The target is a RidA family protein, with this sequence: MPDDERVKALFTEWGFSDAVVTGDTVYLSGVVAALRPGETDLKLAYTRAMDRLGIILGRAGVTWDDVVEMTTYHTDIPGQMPTFKEVKHLYVKAPFPAWTAIGITRLVPDNGITEIKLVAKLPKKKDGSGTP

We start from this 73-residue minibinder: SELYIRFINESMEDLRKLMRKAKRKGLYDFYEQAKKLYKDLKYIKENGAFDELMDILQDVAELMEKVREEENQ

Backbone model:
């Protein structure tokens, strides 16, 4: 969770967390890439969303390399997918996570173009977690 | 919506203060980021686009932290 009190209050108002850790698994809530007022550059929207996801991953003690599953929900796959793939390649490296991409009618924010849902695994501890 | 309007107004005031500080310190990039976020919040308030607020407020919080970190280096 971000430290800002107003941001915390909005998460409480909507009733969700940016990430939940259970066992060795980190479940991130979807982050929406959006075109803000006056913007037309999809790359800008995707870069902001991916940077936000990076912050959330870091707070949970994982990195992009720990992501095992990505699900993406796009409002216009033909128009958006080439740019999404280009930006994704800057953050997501081999070995790649499982990936599902699906077309949808709209996202909660009206200006949303893609929602990105991640699942990550905490790295194994060197002190023998799982084996004495 | 009363909560959302309050948060927007508070955040716009924080951004005004941040813009003055950034201008004074010659931090052009932070100034322009704050200016854009201010305009985005104004748009949300004027058009009732409160479903966009969470995204913007997270960037406001991040920008304020970046400026604070810059002052401490």
């Amino acid at each position: 969770m971000p430290d800002d009190e107003r941001v915390k209050a909005l998460f409480t108002e909507w009733g969700f967390s940016d990430a939940v850790v259970t066992g060795d698994t980190v479940y991130l809530s979807g982050v929406v890439a959006a075109l803000r007022p006056g913007e037309t550059d999809l790359k800008l929207a995707y870069t902001r969303a991916m940077d936000r996801l990076g912050i959330i991953l870091g707070r949970a003690g994982v990195t992009w390399d720990d992501v095992v599953e990505m699900t993406t929900y796009h409002t216009d796959i033909p128009g958006q997918m080439p740019t999404f793939k280009e930006v994704k390649h800057l953050y997501v490296k081999a070995p790649f996570p499982a990936w599902t991409a699906i077309g949808i009618t709209r996202l909660v924010p009206d200006n949303g173009i893609t929602e990105i849902k991640l699942v990550a695994k905490l790295p194994k501890k060197k002190d023998g977690s799982g084996t004495p | 919506s009363e909560l959302y309007i309050r948060f927007i107004n508070e955040s716009m005031e924080d951004l005004r203060k941040l813009m003055r500080k950034a201008k004074r310190k010659g931090l052009y990039d932070f100034y322009e980021q704050a200016k854009k976020l201010y305009k985005d919040l104004k748009y949300i308030k004027e058009n009732g686009a409160f479903d966009e607020l969470m995204d913007i407020l997270q960037d406001v919080a991040e920008l304020m932290e970046k400026v604070r970190e810059e002052e401490n280096q």

Every structure and every change in binding here is a computational prediction, and none has been confirmed by measurement.

Our first candidate changes D to Q at position 59, in the binder's third helix. Following this replacement, the binder is predicted to bind much more weakly. The aspartate forms salt bridges with the target's R36 and R52, while the glutamine variant cannot be placed reliably. A longer, neutral side chain may fit poorly against these arginines. We keep the starting design.

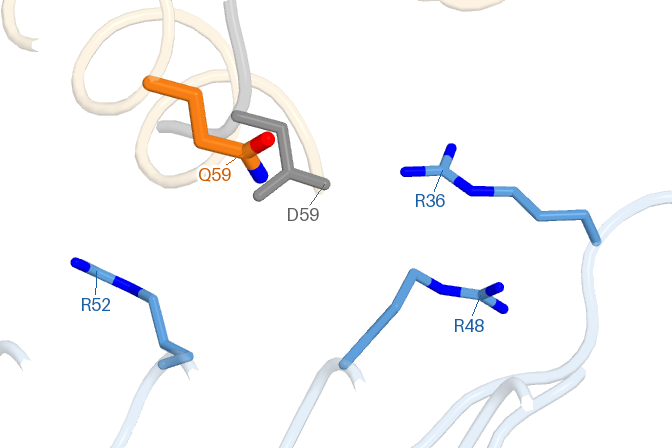
D to Q at position 59 beside target R36, R48 and R52, with the old side chain gray, the new one orange and target residues blue. Here and below, any dashes link polar atoms that lie close in one sampled model; a bond that most other predictions lack is treated as absent in the text.

Next come D to N at position 14, E to T at 52 and M to I at 54. Against the target, this variant is predicted to perform worse than the running best. In the first helix, position 14 loses its salt bridge to target R6. In the third, T52 trades a hydrogen bond with target N111 for contact with P109, while I54 still meets target L10, F11 and F16. The lost polar contacts may matter, but we cannot single out one replacement.

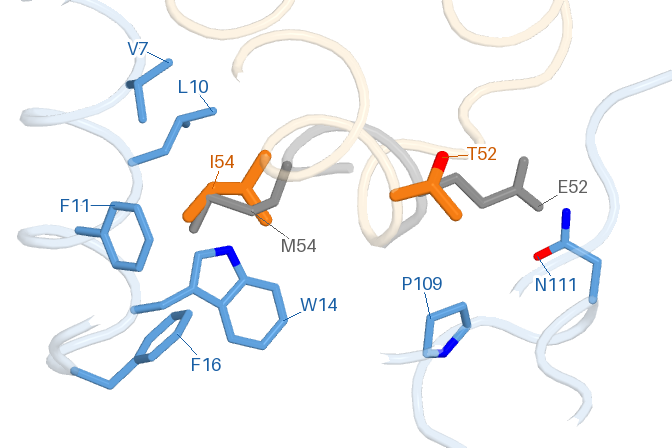
M to I at position 54 and E to T at 52, with target L10, F11, F16, P109 and N111.

The short version for F to M at position 7: likely no change in binding. Both side chains lie against the target's R6, A9 and L10, which suggests that this first-helix site does not need an aromatic ring. The running best stays as it is.

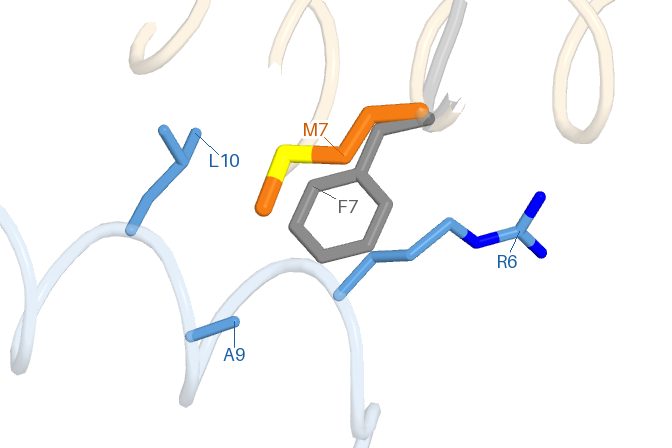
F to M at position 7, with target R6, A9 and L10.

Now take D to N at position 14, D to E at 40 and D to E at 59. Predicted affinity is sharply reduced, and no trustworthy complex emerges. In the running best, D40 in the second helix rests on target R36 and P37, and the other two aspartates pair with arginines. Both glutamates preserve charge, so their extra length or the neutralized position 14 could be responsible.

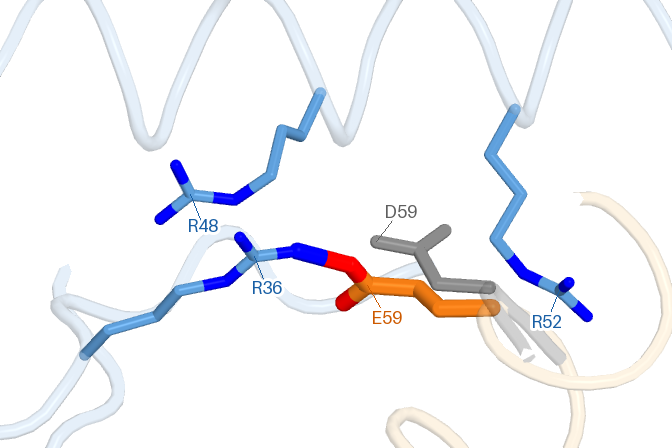
D to E at position 59, with target R36, R48 and R52.

With D to E at position 14, D to T at 40 and D to V at 59 in place, modelled binding is far weaker than for the running best. There is no dependable structure to inspect. Valine can offer target R36 and R52 neither charge nor a side-chain hydrogen bond, though the other replacements may contribute.

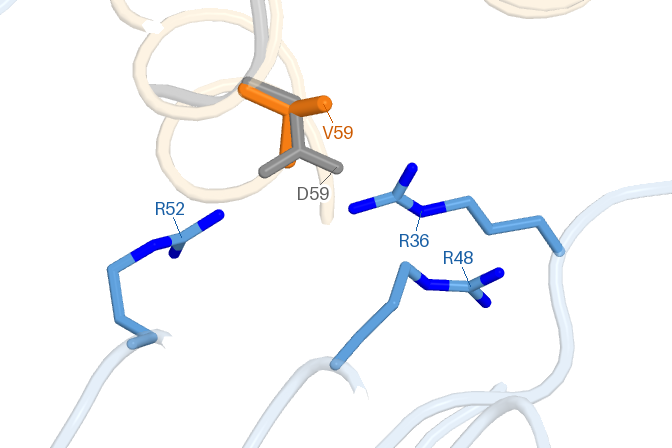
D to V at position 59, overlaid on the earlier design's pose near target R36, R48 and R52.

Following S to Y at position 11, the binder is expected to bind more weakly. The serine, in the first helix, hydrogen bonds to target R6. Tyrosine leans against R6 and bonds to target D4 instead, while the binder's L53 and Q58 lose contact with target L10 and V7, respectively. The large ring may be nudging the third helix out of place.

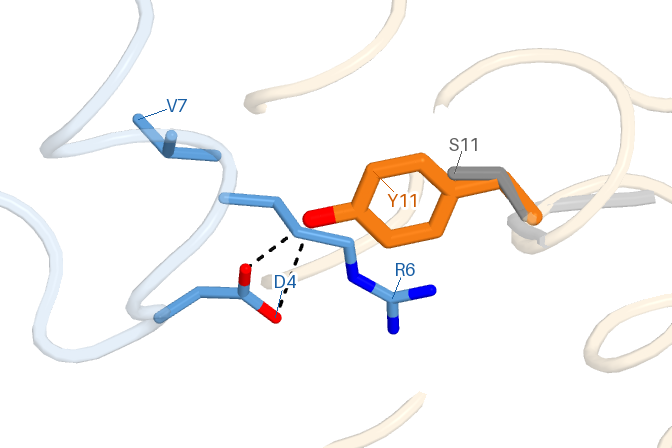
S to Y at position 11, with target D4, R6 and V7.

The next candidate combines L to F at position 3, D to E at 14 and L to V at 37. It performs far worse than the running best in the prediction, with no convincing bound arrangement. The original leucines only graze the target, at E13 and R36, whereas D14 makes a salt bridge with target R6. That makes position 14 a suspect, although the leucines could matter to the binder's own fold.

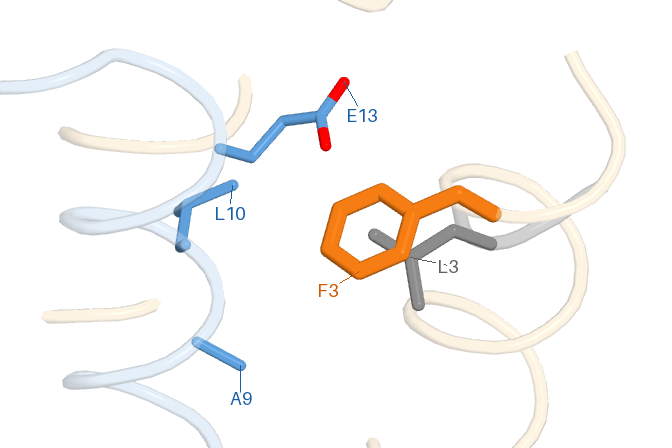
L to F at position 3, with target A9, L10 and E13.

The short version for F to M at position 7, L to I at 53 and D to M at 59: likely much worse binding. The binder's placement becomes uncertain. Methionine at 7 was tolerated alone, so suspicion falls on the other two. Isoleucine may disturb packing against target L10, and methionine at 59 cannot pair with the arginines.

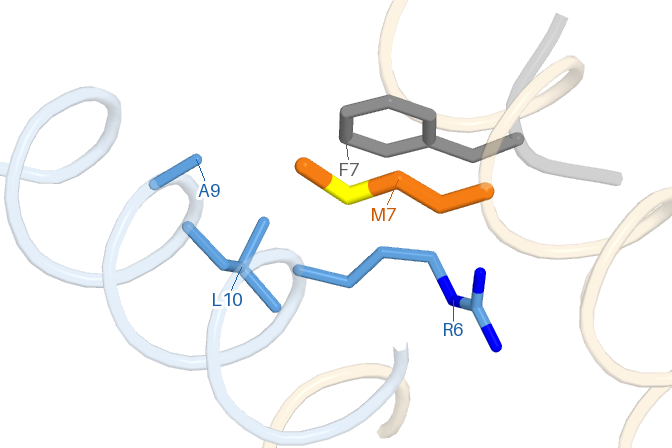
F to M at position 7, shown against target R6, A9 and L10.

Predicted affinity after Q to F at position 58 and E to N at 62 is reduced. Both sit in the third helix. The phenylalanine leaves target V7 and reaches target P2, D18 and I56, while N62 exchanges a salt bridge with target R52 for a hydrogen bond with R59. The binder's D55 also loses its bridge to target R36, and its D51 comes close to the like-charged target D110. The added packing apparently does not cover these costs.

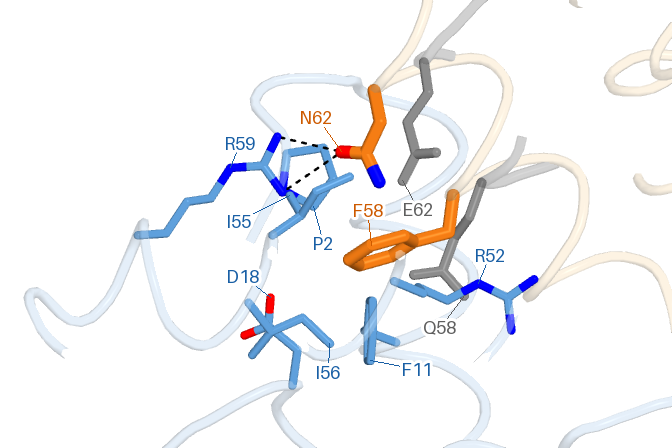
Q to F at position 58 and E to N at 62, with target P2, F11, D18, R52, I55, I56 and R59.

With D to W at position 14 in place, computed binding is far weaker than for the running best, and no reliable complex is found. Here position 14 changes alone. A bulky, neutral ring replaces the acid that pairs with target R6, so lost charge, crowding or both could explain the result.

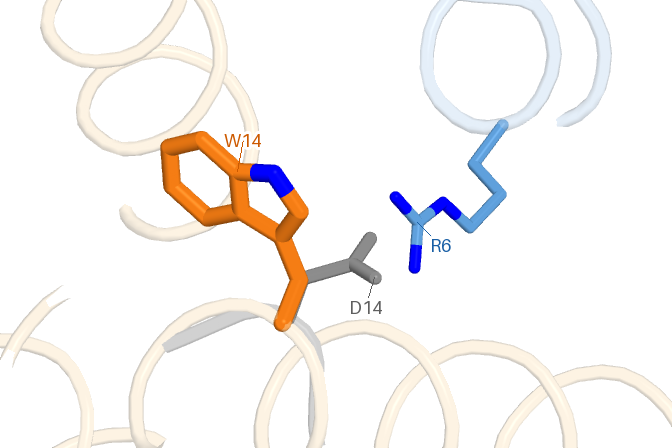
D to W at position 14, overlaid on the earlier design's pose beside target R6.

Following S to D at position 11, K to R at 36 and D to L at 55, the binder is predicted to bind more weakly. D11 gains a salt bridge to target R6. But the binder's new arginine gives up the lysine's bridge to target E39 and sits near the target's own R36. L55 touches target V32 and P109, abandoning bridges to target R36 and R52. Poorer charge matching is a plausible cause.

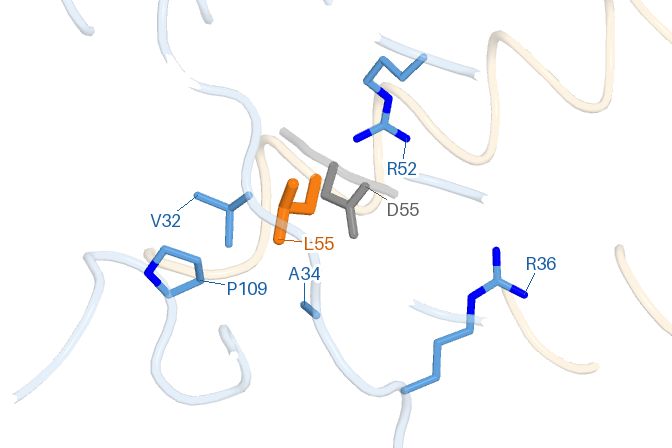
D to L at position 55, with target V32, A34, R36, R52 and P109.

Now consider E to M at position 52. Against the target, this variant is predicted to perform better than the running best. The glutamate hydrogen bonds to target N111. Methionine gives up that bond, stays against N111 and also reaches target P37. A flexible, nonpolar chain probably suits the proline ring. This candidate becomes the running best.

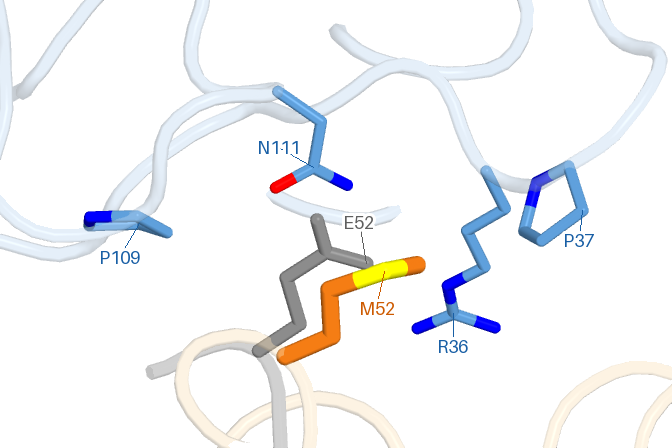
E to M at position 52, with target R36, P37, P109 and N111.

The short version for F to L at position 7 with D to S at 59: likely better binding. Leucine keeps contact with target R6 but lets go of A9 and L10, and the binder's E10 gains a salt bridge to R6. Serine holds target R36 and R52 through hydrogen bonds in place of salt bridges.

Recall that candidates with Q, E, V or M at 59 all fared badly. Being short and polar may matter more there than being charged, although we cannot divide the credit between these two replacements. Both are carried forward.

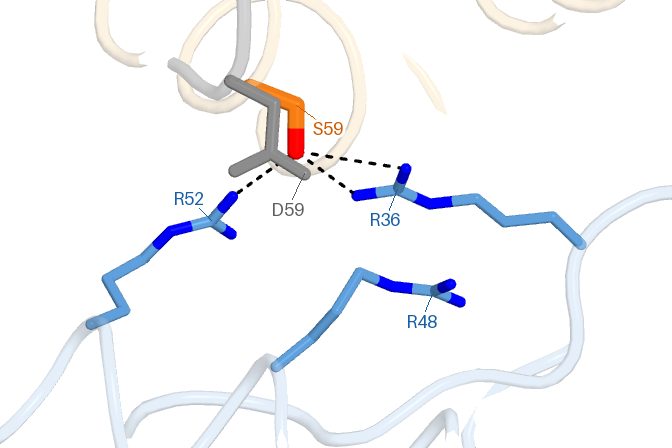
D to S at position 59, with target R36, R48 and R52.

After D to F at position 51 and I to M at 56, both in the third helix, expected affinity is reduced. D51 rests on target P109 and hydrogen bonds to the backbone of D110. Phenylalanine loses that bond and lies against target W14 and V108. M56 still meets target R36, but the binder's M52 slips off target P37. A looser hold on these loops may explain the decline.

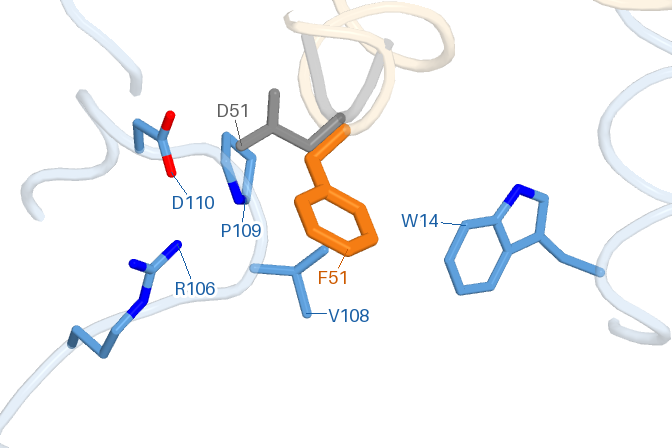
D to F at position 51, with target W14, R106, V108, P109 and D110.

With L to D at position 7 and I to M at 56 in place, predicted binding is far weaker than for the running best. The old side chains touch target R6 and R36, respectively, and the new ones cannot be located with confidence. F, M and L have all been accommodated at 7, so a charge there may be unwelcome, though M56 could share the blame.

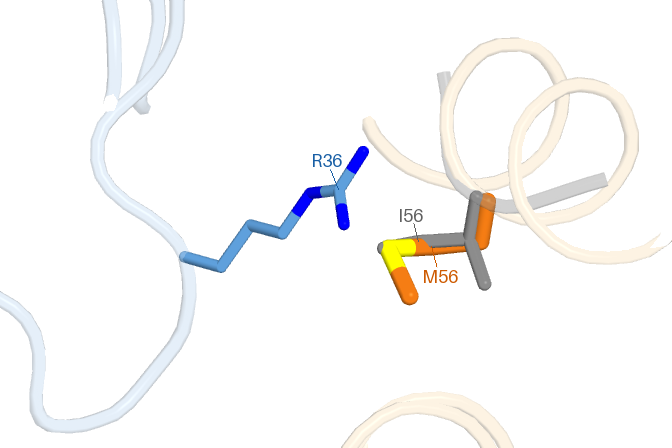
I to M at position 56, overlaid on the earlier design's pose beside target R36.

Following I to L at position 5, S to T at 11 and D to N at 40, the binder is predicted to bind more strongly. The local contacts do not explain why. Position 5 still has no consistent target contact, T11 keeps the hydrogen bond to target R6, and position 40 still only brushes target R36 and P37. Elsewhere, the binder's L57 gains contact with target R6, and its A61 and M64 with target D3, while its K36 loses its bonds to target P37 and E39. The binder may have settled a little differently. All three replacements join the running best.

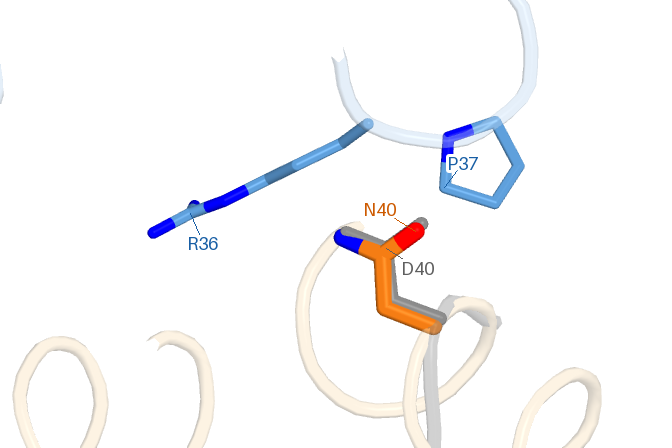
D to N at position 40, with target R36 and P37.

Another candidate pairs D to I at position 51 with I to V at 56. It is predicted to perform worse than the running best. I51 contacts target W14, V108 and P109 but loses the backbone hydrogen bond to D110, and the shorter V56 hardly reaches target R36. Again, nonpolar contact at 51 seems a poor substitute for that bond, though position 56 has changed alongside it both times.

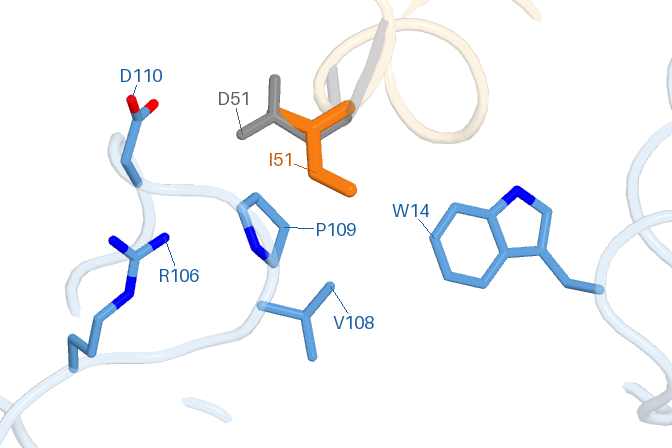
D to I at position 51, with target W14, R106, V108, P109 and D110.

The short version for L to F at position 7 with N to M at 40: likely much worse binding. In the running best, L7 lies against target R6 and L10, and N40 skims target R36 and P37. The variant gives no credible complex to compare. Phenylalanine was accommodated in earlier designs, which points toward M40, but the ring may no longer fit the adjusted interface.

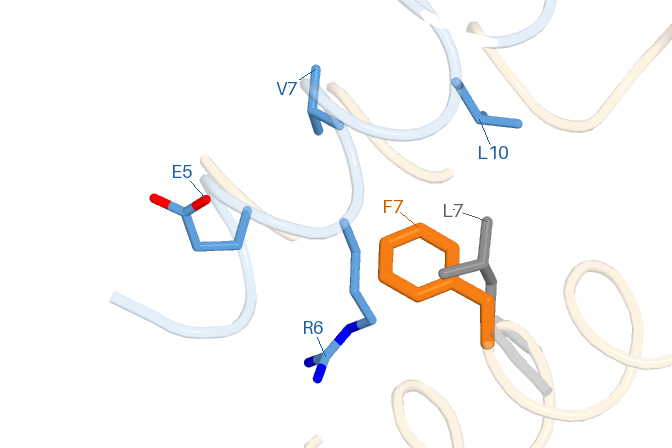
L to F at position 7, overlaid on the earlier design's pose near target E5, R6, V7 and L10.

The best design overall therefore carries I to L at position 5, F to L at 7, S to T at 11, D to N at 40, E to M at 52 and D to S at 59. It is predicted to bind far better than the starting design, with a confidently modelled interface.

Here is its sequence: SELYLRLINETMEDLRKLMRKAKRKGLYDFYEQAKKLYKNLKYIKENGAFDMLMDILQSVAELMEKVREEENQ

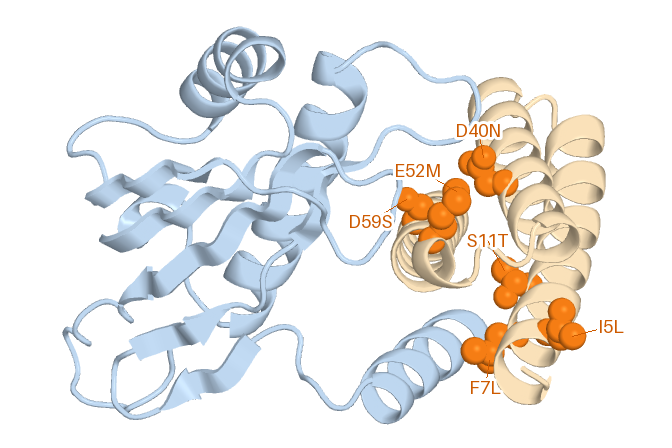
The whole final complex, with the target pale blue, the binder pale orange and side chains that differ from the start as orange spheres.

So what does this target want? The predictions favor acidic and small polar partners for its arginines. Target R6 takes the binder's E10 and D14, plus a small hydroxyl side chain at 11. Target R36 and R52 take D55 and a short polar residue at 59, with E62 also pairing with R52.

They also favor nonpolar side chains at binder positions 7, 53, 54 and 57 around target L10, with M54 extending to target F11 and F16. Along the target's loops, they favor methionine at 52 against P37 and N111, isoleucine at 56 against R36, and aspartate at 51 bonded to the backbone of D110.

The clearest things to avoid, each seen alone, are a large ring at 11 or 14 and glutamine at 59. Combined replacements argue more tentatively against any other change at 14, longer or nonpolar residues at 59, an acid at 7, methionine at 40, and trading the polar contacts at 51 or 55 for hydrophobic bulk.